Q: Which surface does this nanobody cover on its target, a UPF0033 domain-containing protein from unclassified Bacteroidota?

The target is: MKLITANEVLNLKGVPCPQNSAKALLKLASMDFNEILEIIIDDGEPKENVPSSIESDENYKVITLKKYEDNSWHLLVKVIQ

The starting nanobody is: EVQLLESGGGLVQPGGSLRLSCAASGRTLSGVSMAWFRQAPGKERELVSEIKRDGGINYADSVKGRFTISRDNSKNTLYLQMNSLKPEDTAVYYCNARDIEGGRAVNYWGQGTLVTVSS

Predicted starting complex, target first:
């Protein structure tokens, strides 16, 4: 697997649903075509809801979702339109 | 309602030139990003060029030096000058305007104009 480098990072640890999804979508809306955002979210409800909210939007594609040592999840999202 | 209407497509020989226009109506598009996308048969839609909200301009590597994007805000119109056309440029070209509404990206698309580059 190739290493994918994000253009921007958004740390949403400690941010509850649905505010975390809203912040993620707003940040993505400000980004340009083909750019990649790395989003850091808590385990549990955020790990289920944030990727789902992004995947439901046709402008974006979730590339990877990976758990880290601190139990956070990091997702990479590409702006595809 | 925002409406985008492309024109200027056609059949052209390799090495030729075309100028695409995208007339916008329904609202003034100053302050939004605008772009040209293209889609060849059987391929995914791809960005050709864009003018960002801040006025920054971007080109796909495949068209740099050959294509020029511009806009005329007084006419509410986006342009794409395409020079040194190649068969690989054959596609339907779409005008796009992208704004942020209610914290979400909103895209407006034209119907497309066909460009065929064939010897």
């Amino acid at each position: 697997m190739k290493l994918i480098t994000a253009n921007e990072v958004l740390n949403l640890k400690g941010v509850p649903c649905p505010q975390n999804s809203a912040k993620a979508l707003l940040k993505l809306a400000s980004m340009d075509f083909n750019e990649i955002l790395e989003i850091i979210i808590d385990d549990g409800e955020p790990k289920e809801n944030v990727p789902s909210s992004i995947e439901s939007d046709e402008n974006y594609k979730v590339i990877t979702l990976k758990k880290y040592e601190d139990n956070s999840w990091h997702l990479l999202v590409k702006v595809i339109q | 309602e925002v409406q985008l209407l492309e024109s200027g497509g056609g059949l052209v020989q390799p090495g030729g030139s075309l100028r695409l226009s995208c007339a916008a109506s329904g609202r003034t598009l100053s302050g939004v990003s605008m772009a040209w996308f293209r889609q060849a048969p059987g391929k995914e839609r791809e960005l050709v060029s864009e003018i960002k909200r801040d006025g920054g301009i971007n080109y796909a590597d495949s068209v740099k030096g050959r294509f020029t994007i511009s806009r005329d805000n007084s006419k509410n119109t986006l342009y794409l000058q395409m020079n040194s056309l190649k068969p690989e440029d054959t596609a339907v070209y779409y005008c796009n305007a992208r704004d942020i509404e209610g914290g979400r990206a909103v895209n407006y698309w034209g119907q497309g104009t066909l460009v065929t580059v064939s010897s």

A: It covers part of a helix, the following loop and a neighbouring loop. All structures and binding outcomes here are computer predictions, with no assay behind them. Numbering runs sequentially along each chain, without an antibody scheme.

The binder's framework residues Phe37 and Leu47 rest against target Phe33. In CDR2, Lys52 forms a salt bridge with target Asp32, and Glu50 lies close by. CDR3 reaches the target's Leu25, Ala29, Met31 and Asn59.

Q: Would N107R, in CDR3, be worth keeping?

A: No, predicted binding declines. Binder Asn107 hydrogen-bonds to target Asn59, whereas the arginine variant has no reliable pose. The site may need a short polar side chain.

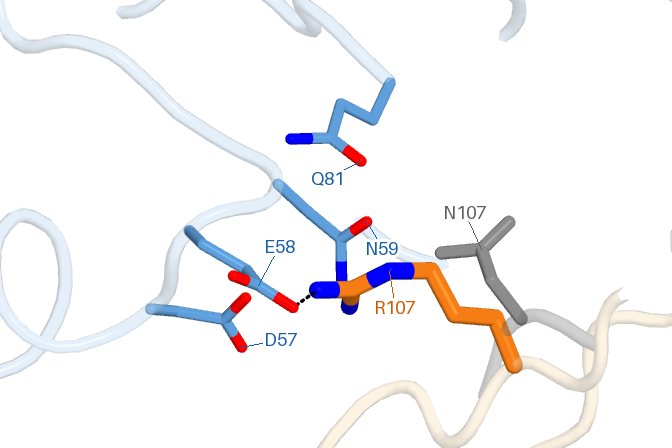
N107R near target Asp57, Asn59 and Gln81, with the old side chain gray, the new one orange and target residues blue. Throughout, dashed lines are the polar contacts of just the one model drawn; only those that persist from model to model count as bonds in the text.

Q: How do R98K and G103Y, both in CDR3, rate together?

A: Most likely beneficial in the prediction, and this becomes the incumbent. Binder Arg98 hydrogen-bonds to the target backbone at Ala29 and Met31; lysine does so at Met31 and Gln81. Binder Gly103 only grazes target Leu25 and Leu26, while tyrosine packs against both and Ala22, adding a backbone hydrogen bond with Leu26. Binder Arg104 leaves target Leu25. Covering nonpolar surface may help, but this round cannot credit either mutation alone.

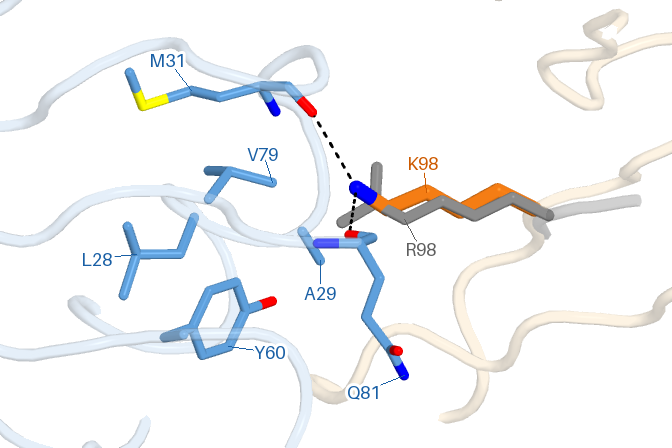
R98K with target Ala29, Met31 and Gln81.

Q: True or false: A105S, in CDR3, changes binding very little.

A: False; predicted binding deteriorates. Binder Ala105 packs against target Ala29, and its backbone hydrogen-bonds to target Asn59. Serine yields no trustworthy pose, perhaps because a hydroxyl suits this nonpolar contact poorly.

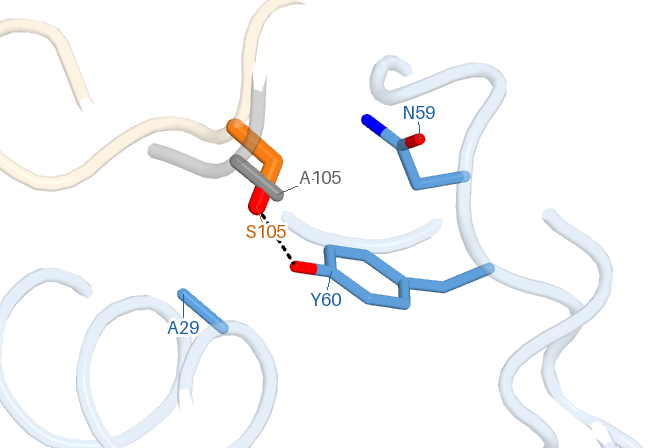
A105S with target Ala29, Asn59 and Tyr60.

Q: Would G102S, in the same loop, outcompete the incumbent?

A: No, it is predicted to lose heavily, with no dependable pose. Binder Gly102 merely brushes target Leu26, so contacts explain little. The loop may need glycine's backbone freedom.

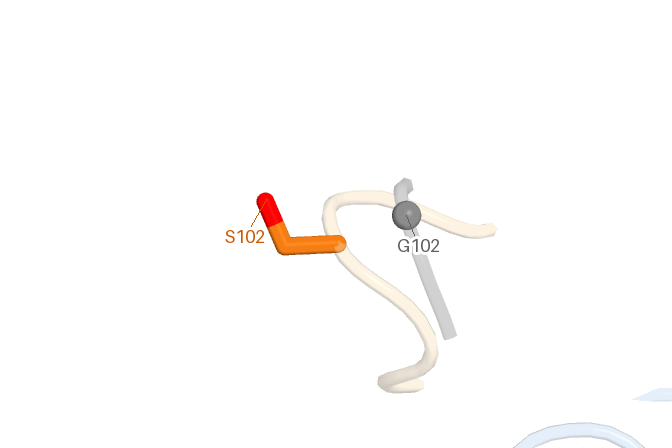
G102S, with no target residue near enough to draw.

Q: Is E50W, in CDR2, a gain or a loss?

A: A predicted gain, making a new incumbent. Binder Glu50 puts a negative charge beside target Asp32. Tryptophan instead packs against target Phe33 and Asn34 and hydrogen-bonds to the Phe33 backbone, plausibly trading repulsion for a close fit.

The pose shifts too. The binder's Ser33 and Ala35 meet target Phe33, and Ser33 hydrogen-bonds to target Asp32. Binder Tyr103 leaves target Ala22 and Leu25, and binder Arg104 loses a salt bridge with target Asp57.

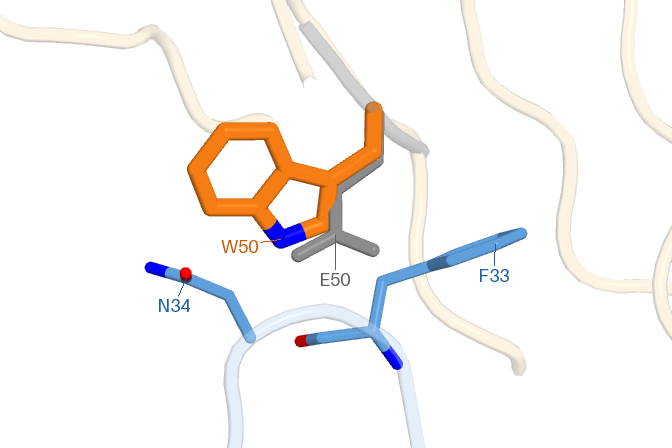
E50W with target Phe33 and Asn34, the old binder laid onto the new pose.

Q: If N107L were adopted, would binding benefit?

A: No, predicted binding falls sharply. Leucine retains binder Asn107's packing against target Gln81 but cannot hydrogen-bond to target Asn59. New contacts elsewhere do not compensate, suggesting that the small amide's hydrogen bond matters.

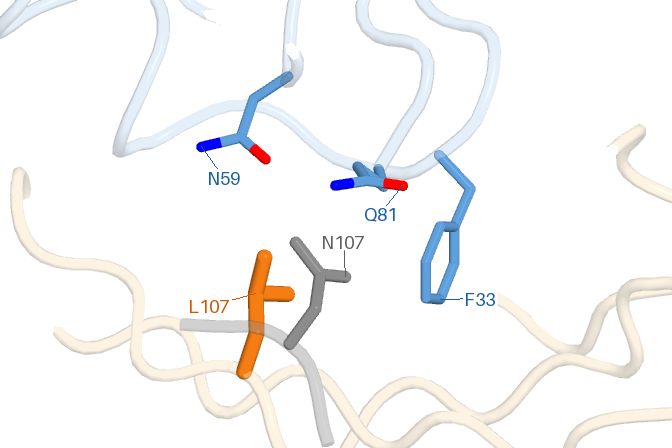
N107L with target Asn59 and Gln81.

Q: How does W50F rate?

A: Most likely harmful to predicted binding. Phenylalanine packs against target Asp32 and Phe33, but gives up tryptophan's contact with Asn34 and its hydrogen bond to the Phe33 backbone. Binder Ser33 also loses its contacts. An aromatic ring alone seems insufficient; tryptophan's size and ring NH may both count.

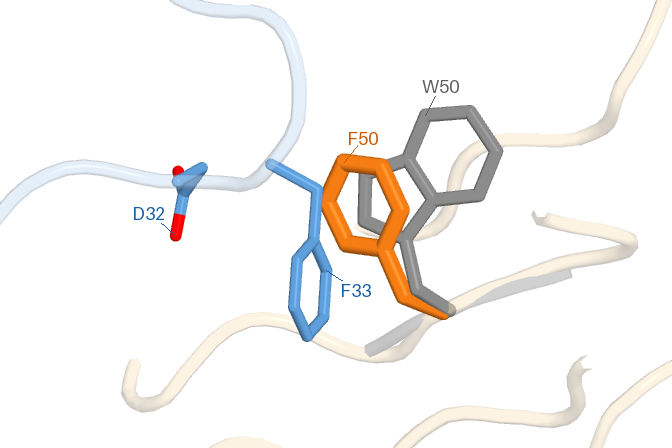
W50F with target Asp32 and Phe33, the old binder laid onto the new pose.

Q: True or false: R53L, in CDR2, makes little difference.

A: False; modelled binding worsens. Binder Arg53 hydrogen-bonds to the backbone of target Ser30 and, through its own backbone, to target Asp32. Leucine makes no lasting contact, and binder Lys52 switches its salt bridge from target Glu35 to Asp32. Arginine's long polar reach probably helps secure this edge.

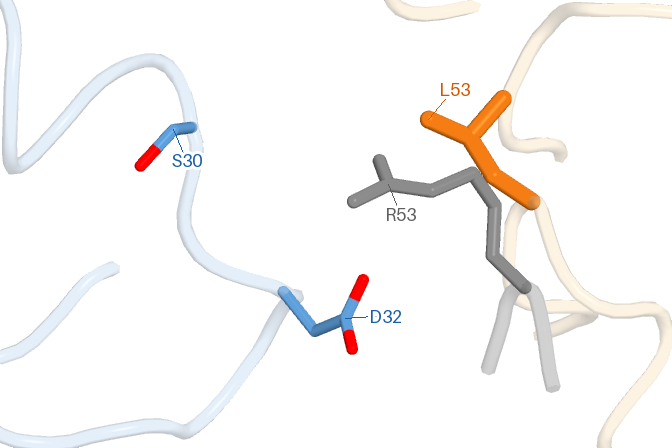
R53L with target Ser30 and Asp32.

Q: Would A105F beat the incumbent?

A: Plausibly not; they look evenly matched in the prediction, so alanine stays. Phenylalanine keeps the contact with target Ala29 and adds Asn59, Tyr60 and Val79. There seems to be room for a ring, but touching more residues brings no clear advantage.

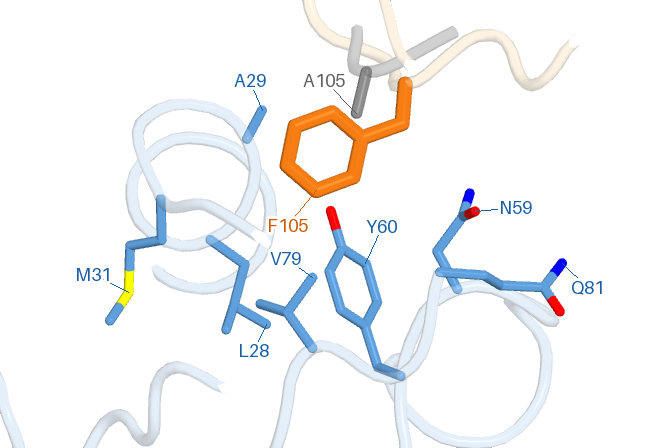
A105F with target Ala29, Asn59, Tyr60 and Val79.

Q: Is K98E a gain or a loss?

A: A large predicted loss. Binder Lys98 lies against target Phe33 and Gln81 and hydrogen-bonds to the backbone of Gln81, the last residue of the chain. Glutamate gives no convincing pose. Backbone oxygens here probably favor a positive hydrogen-bond donor over an acid.

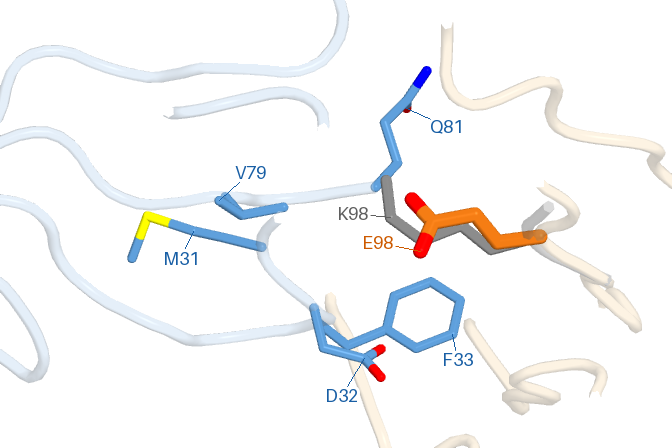
K98E laid onto the earlier pose, with target Met31, Phe33 and Gln81.

Q: Would Y103L be worth adopting?

A: Yes, predicted binding improves, and it becomes the incumbent. Both side chains pack against target Leu26, so the contacts do not explain the difference. A smaller, purely nonpolar group may fit the helix more comfortably.

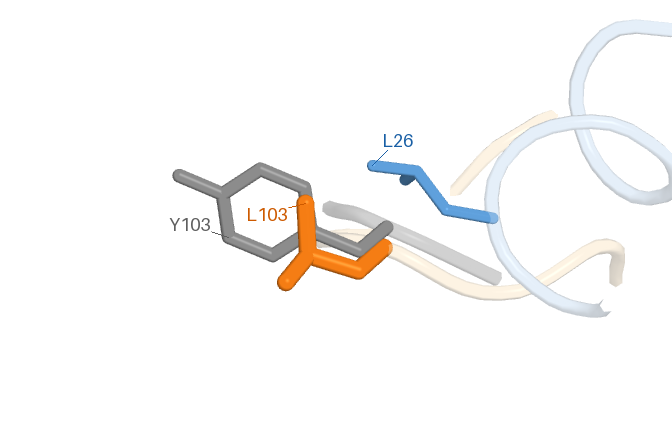
Y103L with target Leu26.

Q: How does the reversion K98R rate?

A: Most likely neutral for predicted binding, so lysine stays. Arginine keeps lysine's contacts with target Phe33 and Gln81 and adds hydrogen bonds to the target backbone at Leu28, Ala29 and Met31. Either long, positive side chain seems to serve. This hints that G103Y drove the earlier paired gain, though the surrounding design has since changed.

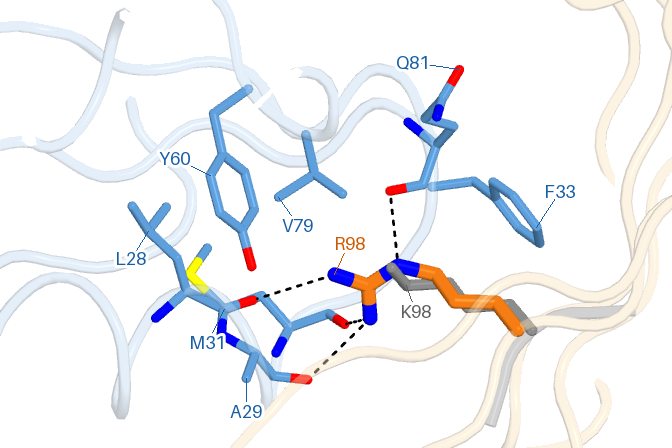
K98R with target Leu28, Ala29, Met31, Phe33 and Gln81.

Q: True or false: the reversion W50E barely affects binding.

A: False; predicted binding deteriorates greatly. Tryptophan's packing and hydrogen bond vanish, and an acid again sits beside target Asp32. The binder's Ser33 and Ala35 also lose target Phe33. Repulsion and lost packing probably both contribute.

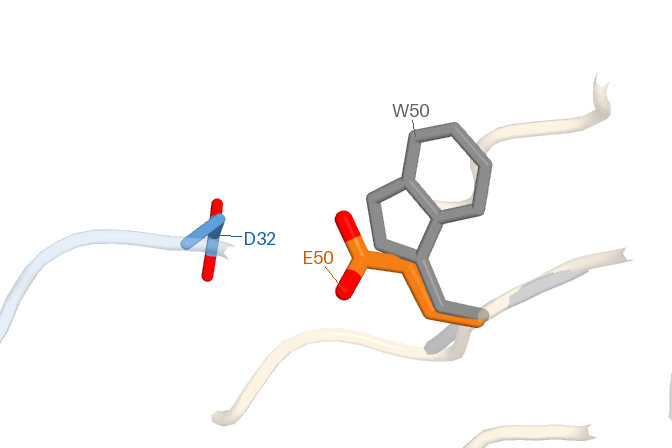
W50E with target Asp32, the old binder laid onto the new pose.

Q: Would K98L with L103F outcompete the incumbent?

A: No, the pair is predicted to lose by a wide margin, without a credible pose. Leucine cannot supply binder Lys98's hydrogen bond to the target Gln81 backbone, and phenylalanine is bulkier than the binder leucine resting on target Leu26. Either could be responsible.

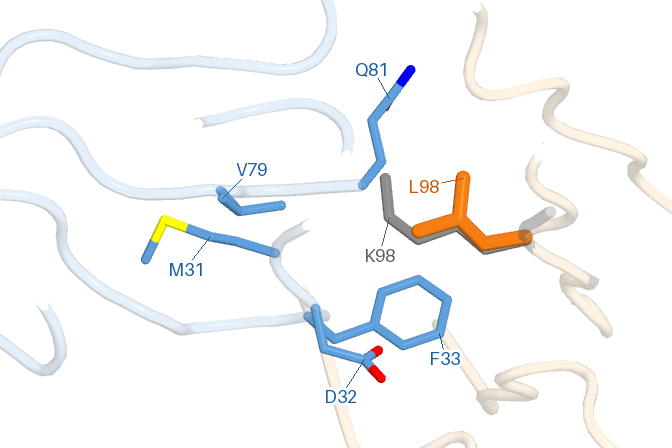
K98L laid onto the earlier pose, with target Phe33 and Gln81.

Q: Is A105Y a gain or a loss?

A: A steep predicted loss. Alanine's packing against target Ala29 gives way to a backbone hydrogen bond there, with the ring against target Ser30 and Met31. Binder Leu103 loses target Leu26, and binder Arg53 loses its bond to target Ser30. Since phenylalanine is tolerated, the hydroxyl may force a different placement that disturbs its neighbours.

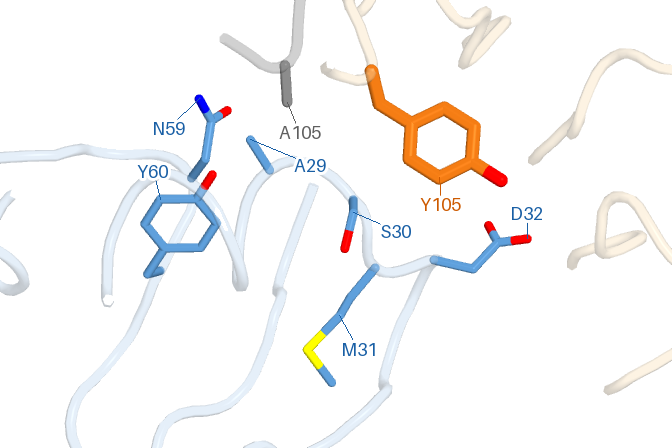
A105Y with target Ala29, Ser30 and Met31.

Q: Would N96W and K98T, both in CDR3, be worth keeping together?

A: No, predicted binding drops severely, and no pose is reliable. The binder's Asn96 and Lys98 both touch target Phe33. Tryptophan may crowd it, and threonine lacks lysine's reach and charge, but their effects cannot be separated.

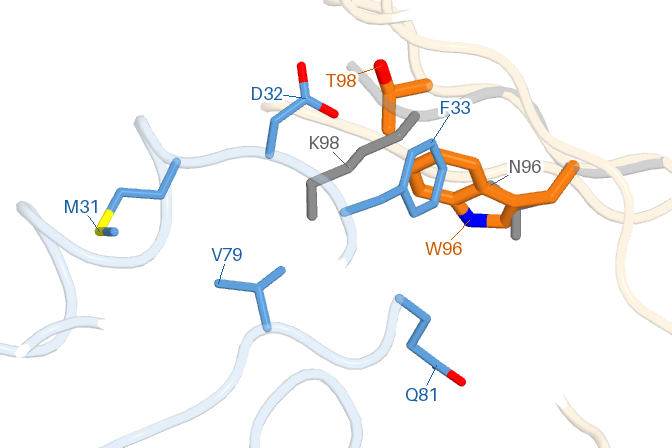
N96W and K98T laid onto the earlier pose, with target Phe33 and Gln81.

Q: How does A105W rate?

A: Most likely very harmful, by prediction. Tryptophan still packs against target Ala29 and adds hydrogen bonds to the target backbone at Ala29 and Met31, so contacts do not account for the drop. Like serine and tyrosine, it brings a polar group to a position that may prefer pure hydrocarbon.

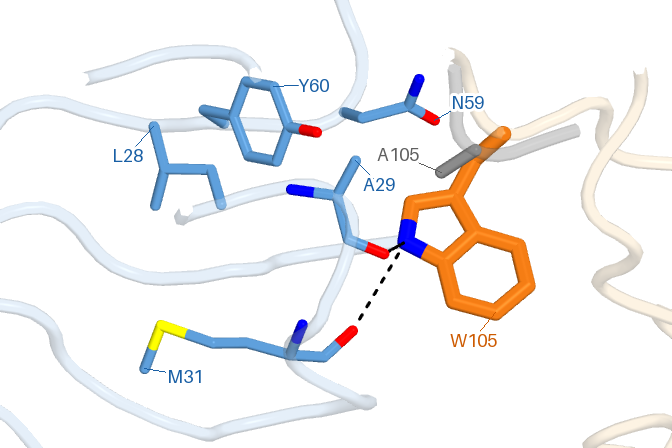
A105W with target Ala29 and Met31.

Q: True or false: S33V, in CDR1, changes binding very little.

A: False; predicted binding weakens. Valine keeps binder Ser33's packing against target Phe33 but loses its hydrogen bond to target Asp32. Binder Trp50 picks up a bond to that aspartate while losing target Asn34. A small hydroxyl seems the better neighbour for the acid.

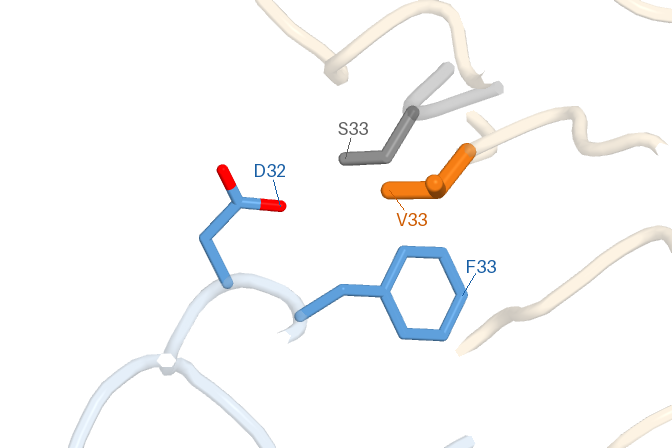
S33V with target Asp32 and Phe33.

Q: Which design comes out best overall?

A: The one carrying E50W, R98K and G103L relative to the start. Its predicted binding is far better, with moderate confidence in the interface.

Its sequence is: EVQLLESGGGLVQPGGSLRLSCAASGRTLSGVSMAWFRQAPGKERELVSWIKRDGGINYADSVKGRFTISRDNSKNTLYLQMNSLKPEDTAVYYCNAKDIEGLRAVNYWGQGTLVTVSS

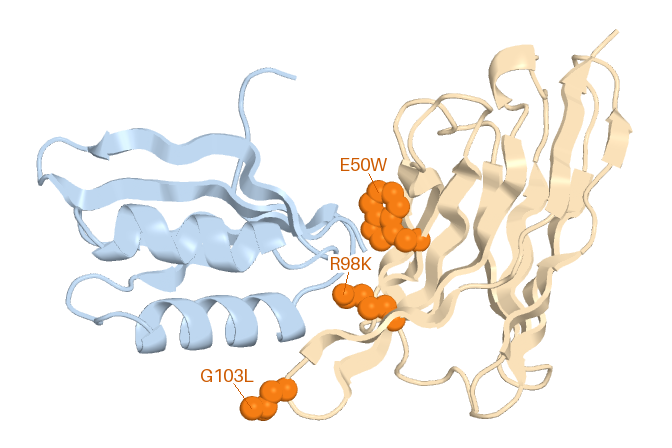
The final complex, target pale blue and binder pale orange, with side chains that differ from the start as orange spheres.

Q: What does this target want from a binder?

A: The predictions favor enclosing target Phe33, here with binder positions 33, 35, 37, 47, 50, 96 and 98. Tryptophan does best at 50, offering both packing and a hydrogen bond, while lysine or arginine at 98 meets the target backbone around Gln81.

They also favor polar partners around that core: binder Ser33 for target Asp32, binder Arg53 for the target Ser30 backbone, and binder Asn107 for target Asn59. Along the target's helix, they favor leucine at binder position 103 and alanine or phenylalanine at 105, with glycine kept at 102.

They disfavor acids at binder positions 50 and 98, side chains bearing polar groups at 105, arginine at 107, and hydrocarbon replacements at 33, 53 and 107. Extra contacts alone do not reliably improve predicted binding.